The target was a protein from Planctomycetota annotated as containing a TRASH transcription regulator C-terminal archaeal domain, and the sequence used may be just one domain of it. The site combined a short helical stretch, rich in positive charge, with loops carrying methionines, a glutamate and a cysteine.

Target sequence: MPPQAVAQQQTMTHQPAVASSGGVINHKLCPVMGEPLGSMGDPVPVTVGGETLFVCCRGCVKKVKADPAKYFAIARNE

The binder was a 122-residue nanobody (VHH) that started as: QVQLQESGGGLVQAGGSLRLSCAAAGRTDDTVAMGWFRQAPGKEREFVGTMNLDSGGTYYADSVKGRFIISRDNAKNTVYLQMNSLKPEDTAVYYCAAGEHYRPKEEYYDYWGQGTQVTVSS

The two are predicted to dock like this:
């Protein structure tokens, strides 16, 4: 089936406060490489199922898209 | 498959300048970074600098920052290393490398040139 855009990702994760609105995860490390975002240039956004995380470069985009559940969990639990 | 060929190495006096070239051929659509590493005799190979081929951004080791400049010629698929204010400790074999990740560690680079010698005399 084609991927679904706008799944309502209203999540009751372990975030300490009301997170930023809809879909953009607030995290400081590239979930693929574990390196600080922005340390070597502008981070690259990756959107899957209406959620967005950031990675350090295009090479990491492919990894996130191959296993989104893994990397979105890493980004959320930072 | 990516093939890399370095050129431009040689002997230069301290304080001088030299420009290295790295021509890339083959299938480069997955290449995100092209960079430079160097290895002096009896030392581990070390990172020099790298370019993000998507953005044109560059990143350098502290030991060369301000003296070395990476640039490219998009028409030729070629990356350059302009080395200024050369010091004897810059003497090494310089390797061009290409990879899918824009990082300052050699394990992220899958394709390597054969190296070109740079010798800086005092």

Every structure and binding change here was computed, not measured, and reflects how a structure prediction model rated each mutant's interface. Residues are numbered sequentially along each chain, not by an antibody scheme.

In the starting model, the binder's CDR1 lay against the helical stretch. D29 and T31 made backbone hydrogen bonds to target R58, D30 formed a salt bridge with target K62, and V32 rested against target C57 and R58. In CDR2, D54 paired with target R58 while Y59 leaned on target M40. From CDR3, H101 met target M33 and G59, Y102 and P104 met target M40, R103 lay along target E35, and Y108 covered target M33. This design served as the current lead, the one each mutant was built from and compared with until another ranked higher.

The first mutant, D54S/Y108T, was predicted to weaken binding. Serine lacks the charge that let binder D54 pair with target R58, and threonine offers target M33 much less surface than the ring of Y108 did. The model could not place the mutant confidently, and either loss could have been responsible.

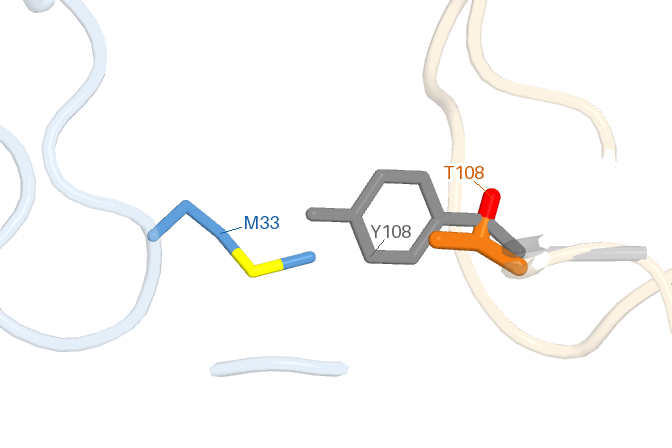
Y108T laid onto the earlier design's pose, with the old side chain in gray, the new one in orange and target M33 in blue. Only one of the repeated predictions is pictured each time, with dashes for its possible hydrogen bonds; some don't hold up in repeat predictions, and the text doesn't count them.

H101F, in CDR3, outperformed the starting design in silico and became the current lead. The histidine had touched target M33 and G59. Phenylalanine kept both and also reached target C57, C60 and K63. Glycine has no side chain and leaves room for a flat ring, while methionine and cysteine make good nonpolar neighbors, so the larger, more hydrophobic ring probably fitted this patch more fully.

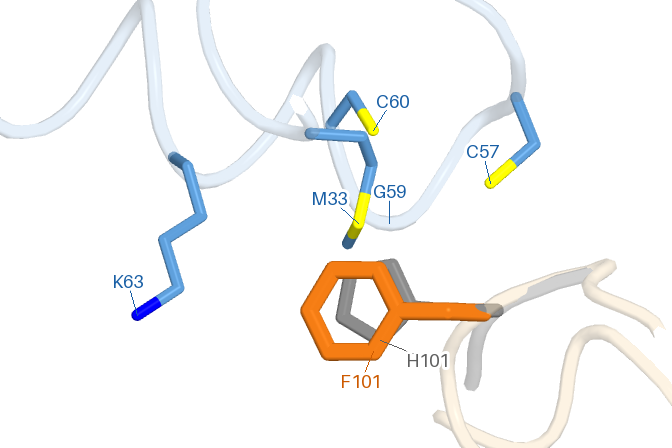
H101F with target M33, C57, G59, C60 and K63.

V32T was strongly disfavored by the calculation. The binder's valine had sat against target C57 and R58, and the mutant had no reliable pose. Threonine is nearly the same shape but trades a methyl group for a hydroxyl, which suggests that this CDR1 position suited a nonpolar surface.

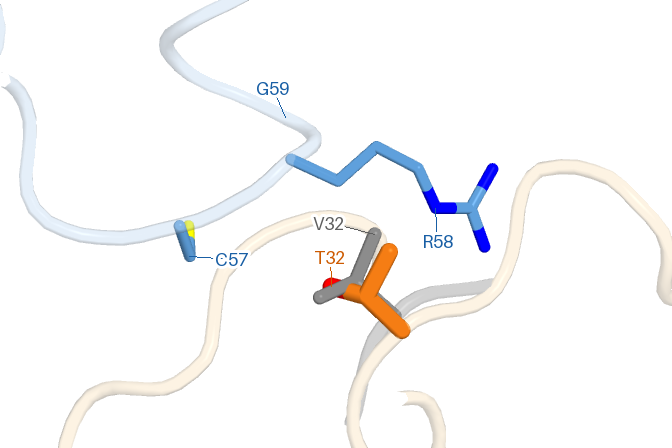
Binder mutation V32T beside target C57, R58 and G59.

D30E/Y102H ranked far lower than the current lead. In that lead, binder Y102 hydrogen-bonded to the backbone of target M40 and lay against M40 and C57, while binder D30 paired with target K62. Histidine cannot reach as far as a tyrosine hydroxyl, and glutamate carries its charge farther out than aspartate. Either shift might have spoiled a contact, but the mutant's placement was too uncertain to say.

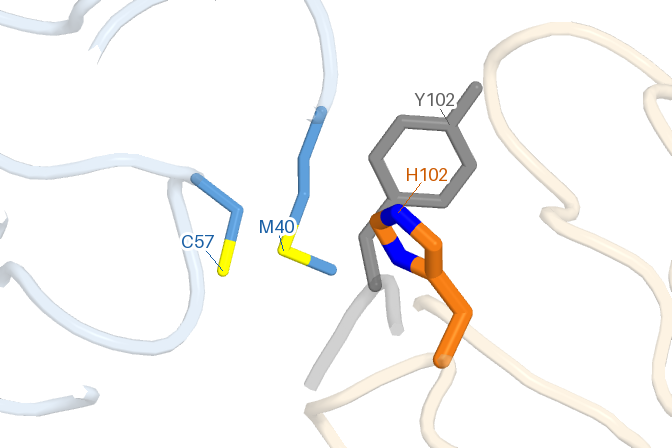
Y102H with target M40 and C57.

Y59N, in CDR2, was predicted to impair binding severely. The tyrosine had rested on target M40, an example of the common pairing between aromatic rings and methionine. A short, polar asparagine would be a poor replacement for that surface, and the model found no convincing way to dock the mutant.

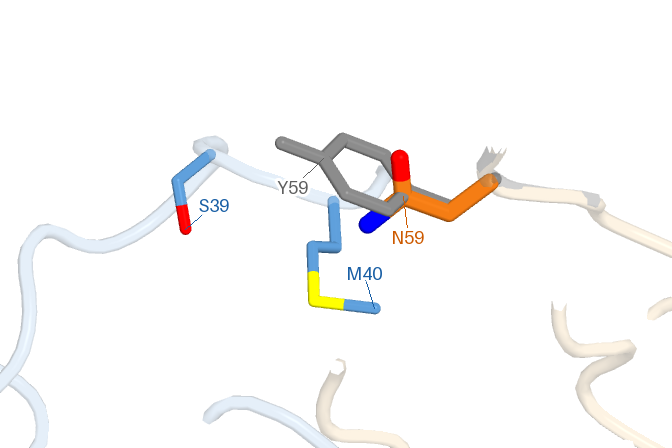
Y59N laid onto the earlier design's pose, near target S39 and M40.

The calculation favored F101Y/K105R, and both CDR3 mutations were carried forward. Tyrosine kept the ring's contacts with target M33, C57, G59 and C60, though it lost the one with K63. At binder position 105, neither lysine nor arginine engaged the target consistently. The contacts therefore did not explain the gain, and neither mutation could be credited alone.

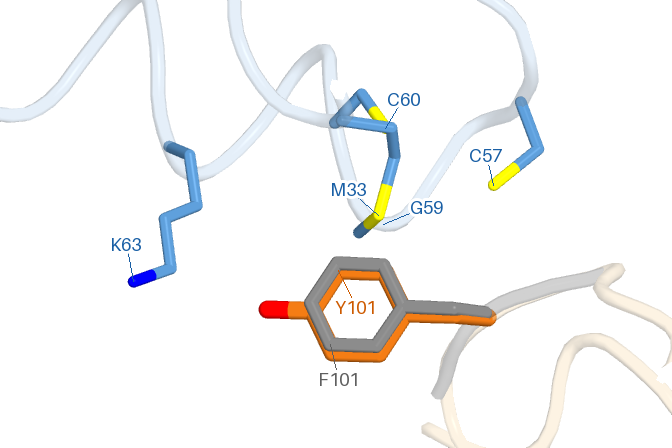
F101Y among target M33, C57, G59, C60 and K63.

R103K underperformed this new lead by a wide margin in silico. The binder's arginine had stretched across target M33, E35 and M40 and formed a salt bridge with E35. Lysine kept the positive charge, yet gave no dependable pose. In this version of CDR3, arginine's broad, flat tip may have supplied packing and hydrogen bonds that a small amine could not.

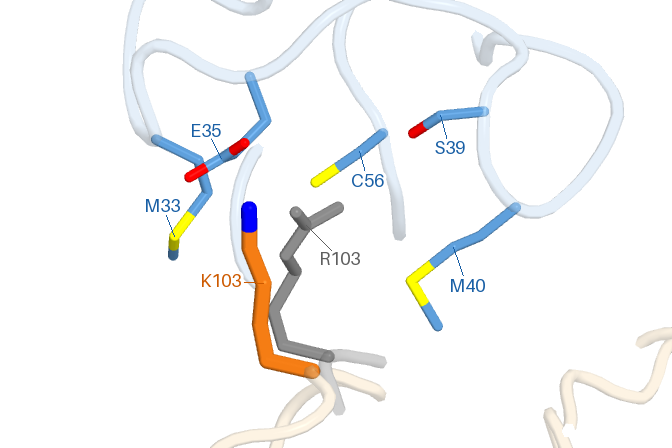
R103K laid onto the earlier design's pose, with target M33, E35, S39, M40 and C56.

With V32H/P104Y, binding was predicted to weaken sharply. Binder V32 had fitted against target C57 and R58, and binder P104 against target M40. Both compact residues gave way to aromatic rings, and the model no longer settled on an arrangement. Crowding was a plausible cause, as was added polarity at position 32, but the two mutations were not separated.

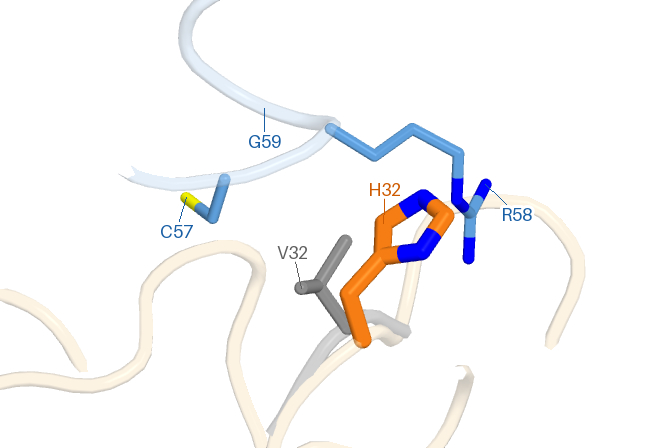
Binder mutation V32H laid onto the earlier design's pose, next to target C57, R58 and G59.

Y101H/Y102H ranked much lower. Between them, these neighboring binder tyrosines had covered target M33, M40, C57, G59 and C60, with Y102 also bonding to the M40 backbone. Smaller, more polar histidines probably covered this largely nonpolar surface poorly. No trustworthy pose emerged, but the result agreed with the earlier preference for phenylalanine over histidine at 101.

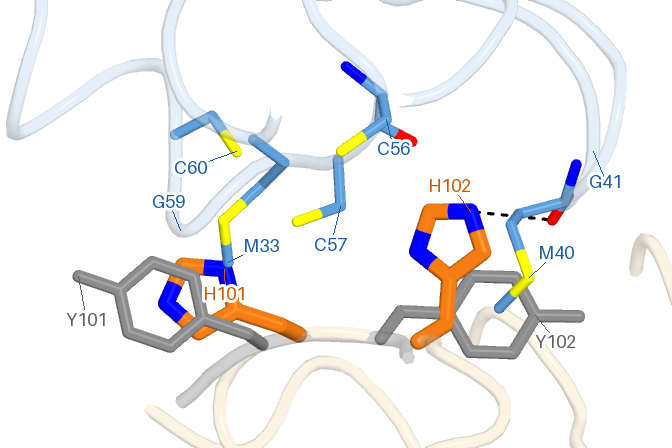
Y101H/Y102H with target residues including M33, M40, C57, G59 and C60.

D54E was heavily disfavored by the calculation. The CDR2 aspartate had both touched target R58 and formed a salt bridge with it. Glutamate has the same charge and just one more methylene group, yet it left the complex poorly defined. The likely lesson was that this pairing depended on length as well as charge.

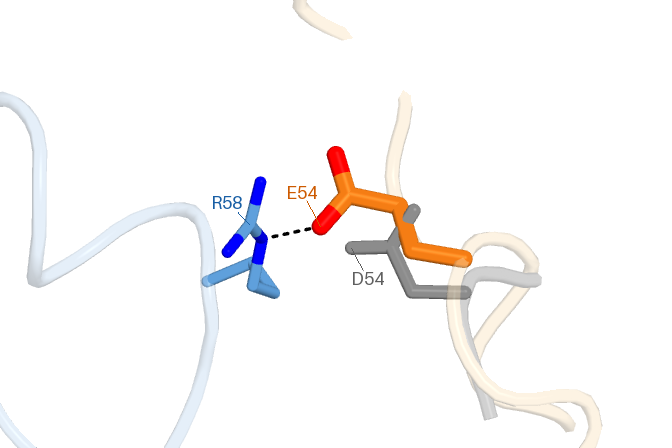
D54E beside target R58.

T31I/V32K was predicted to impair binding greatly. Binder T31 had bonded to target R58 through the backbone, a contact that isoleucine could in principle keep. Lysine at 32, however, would put a long, positive side chain where valine had nestled against target C57 and the equally positive R58. That made V32K a reasonable suspect, although the paired mutations and an uncertain pose left the question open.

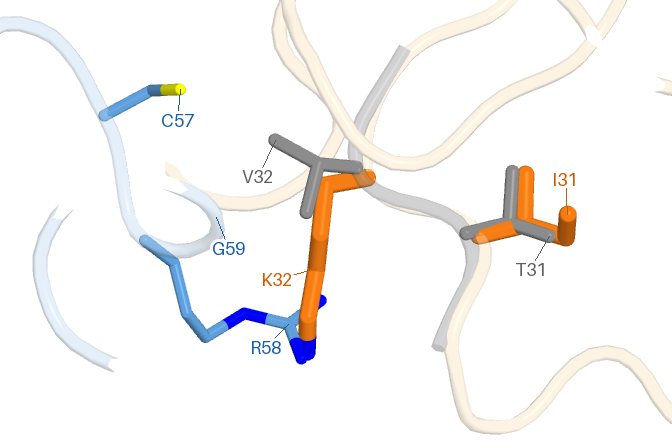
Binder mutations T31I/V32K laid onto the earlier design's pose, with target C57, R58 and G59.

Y101V fell far below the current lead in the computed ranking. The binder's tyrosine had spanned target M33, C57, G59 and C60, whereas the valine mutant could not be positioned with confidence. Valine is hydrophobic but short and branched, so the position appeared to need the reach and flat face of a large ring.

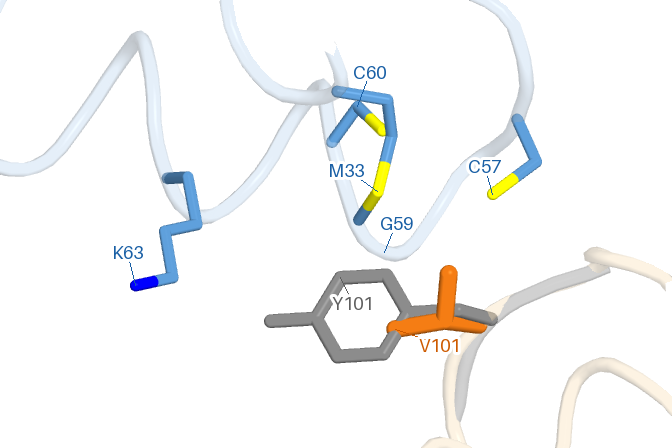
Y101V laid onto the earlier design's pose, among target M33, C57, G59, C60 and K63.

T50S, in CDR2, was predicted to weaken binding substantially. Binder T50 had only grazed target M40, so its contacts did little to explain why removing a methyl group left no clear pose. The threonine may have supported neighboring binder side chains, but that was only a guess.

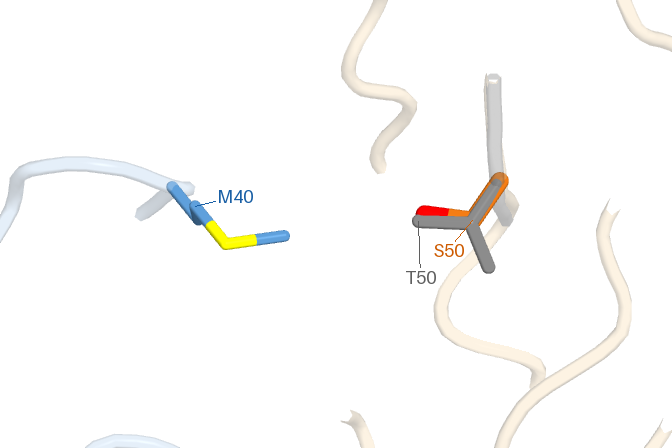
T50S laid onto the earlier design's pose, near target M40.

R103S/P104H was predicted to strengthen binding substantially, and it became the current lead. Binder S103 only brushed target M33 and M40, giving up the arginine's close packing and its salt bridge with target E35. H104 made glancing contact with target E35 and M40, where proline had sat against M40.

Those lighter contacts did not account for the gain, but a neighbor offered a clue. In this design, binder R105, previously without a steady partner, formed a salt bridge with target E35 and a hydrogen bond to the backbone of target M33. Shrinking residue 103 and removing the rigid proline may have let the loop rearrange so that R105 could take over. Neither mutation was tested alone.

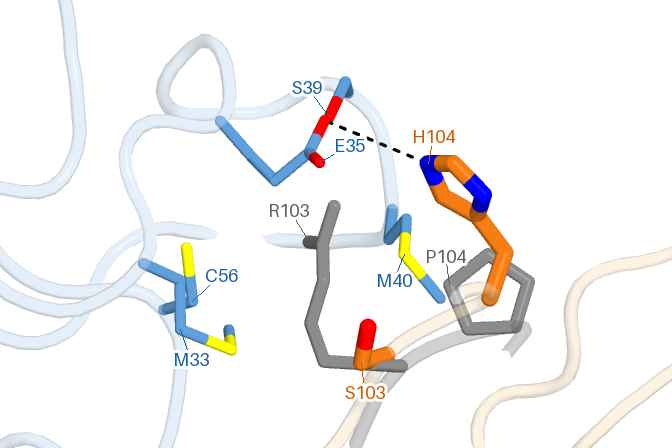
R103S/P104H with target M33, E35, S39, M40 and C56.

Y101H/S103R, which restored two starting residues, underperformed badly in silico. It removed the binder tyrosine lying over target M33, C57, G59 and C60, and put a bulky side chain where serine had just skimmed target M33 and M40. With no credible pose to inspect, the cause was uncertain. Histidine had ranked lower at 101 before, and the returning arginine might also have competed with binder R105 for target E35.

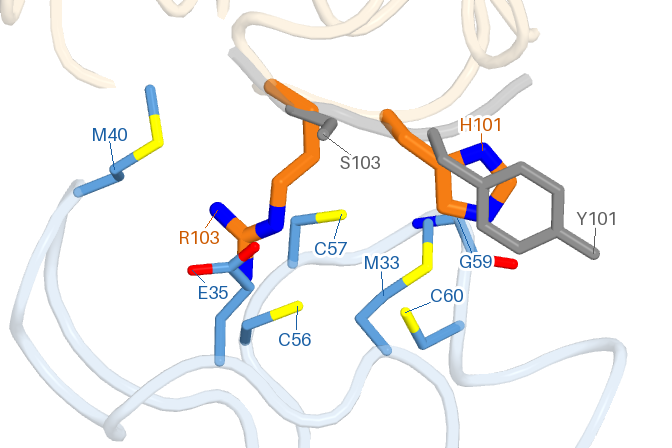
Y101H/S103R with target residues including M33, E35, M40, C57, G59 and C60.

V32T, tried again on the current lead, ranked lower and was not kept. This time the complex could be modelled, and the threonine stayed against target C57 but lost valine's contact with R58. Elsewhere, binder E100 gained a salt bridge with target K62 and binder H104 settled against target E35, without making up the difference. The penalty was milder than before, perhaps because the revised CDR3 held the binder in place better, but valine was preferred in both settings.

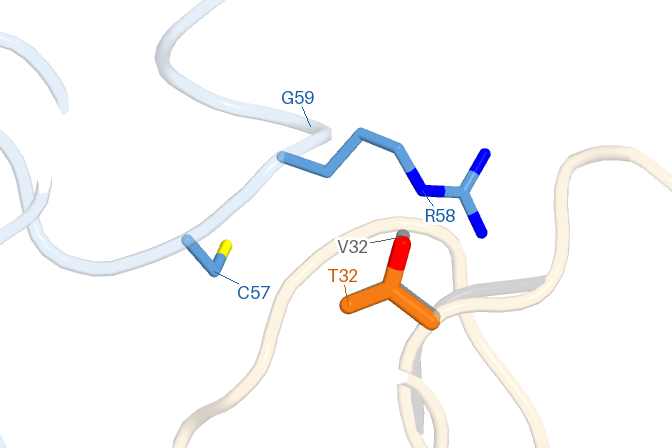
Binder mutation V32T with target C57, R58 and G59.

The best design overall was thus the one produced by R103S/P104H. It differed from the start by H101Y/R103S/P104H/K105R, ranked far higher, and had a confidently predicted interface.

Final sequence: QVQLQESGGGLVQAGGSLRLSCAAAGRTDDTVAMGWFRQAPGKEREFVGTMNLDSGGTYYADSVKGRFIISRDNAKNTVYLQMNSLKPEDTAVYYCAAGEYYSHREEYYDYWGQGTQVTVSS

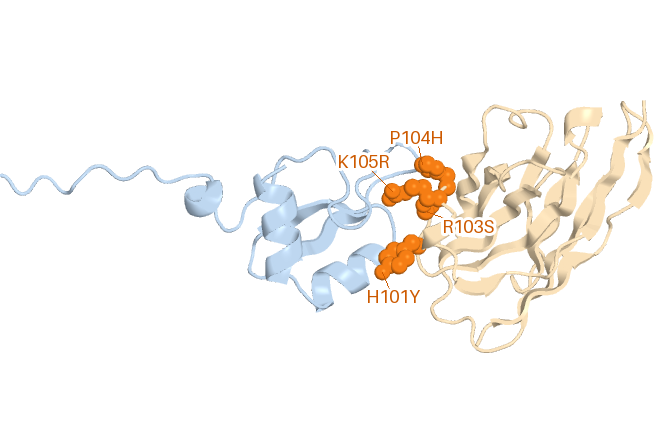
The whole final complex, with the target in pale blue, the binder in pale orange and the side chains that differ from the start as orange spheres.

Taken together, the predictions favored a binder that laid aromatic rings over the target's methionines and cysteines. At binder position 101, that meant tyrosine or phenylalanine across target M33, C57, G59 and C60. Tyrosine was also preferred at binder position 59, against target M40. Binder Y102 and Y108 completed the cover over target M40 and M33, although they were only ever changed alongside other residues.

Around that core, the calculation favored a small nonpolar valine at binder position 32 and a short acidic aspartate at 54, both against target R58. The best design also retained the backbone hydrogen bonds from binder D29 and T31 to that arginine, and the salt bridge from binder D30 to target K62. In CDR3, the preferred combination was S103 with H104, leaving R105 to meet target E35.

The changes to avoid, according to the predictions, were histidine or valine at binder position 101, smaller replacements for the interface tyrosines, and polar or bulky residues at 32. Even the conservative-looking D54E, T50S and R103K were strongly disfavored where they were tried, so matching charge or polarity was not enough for this modelled interface without a suitable length and shape.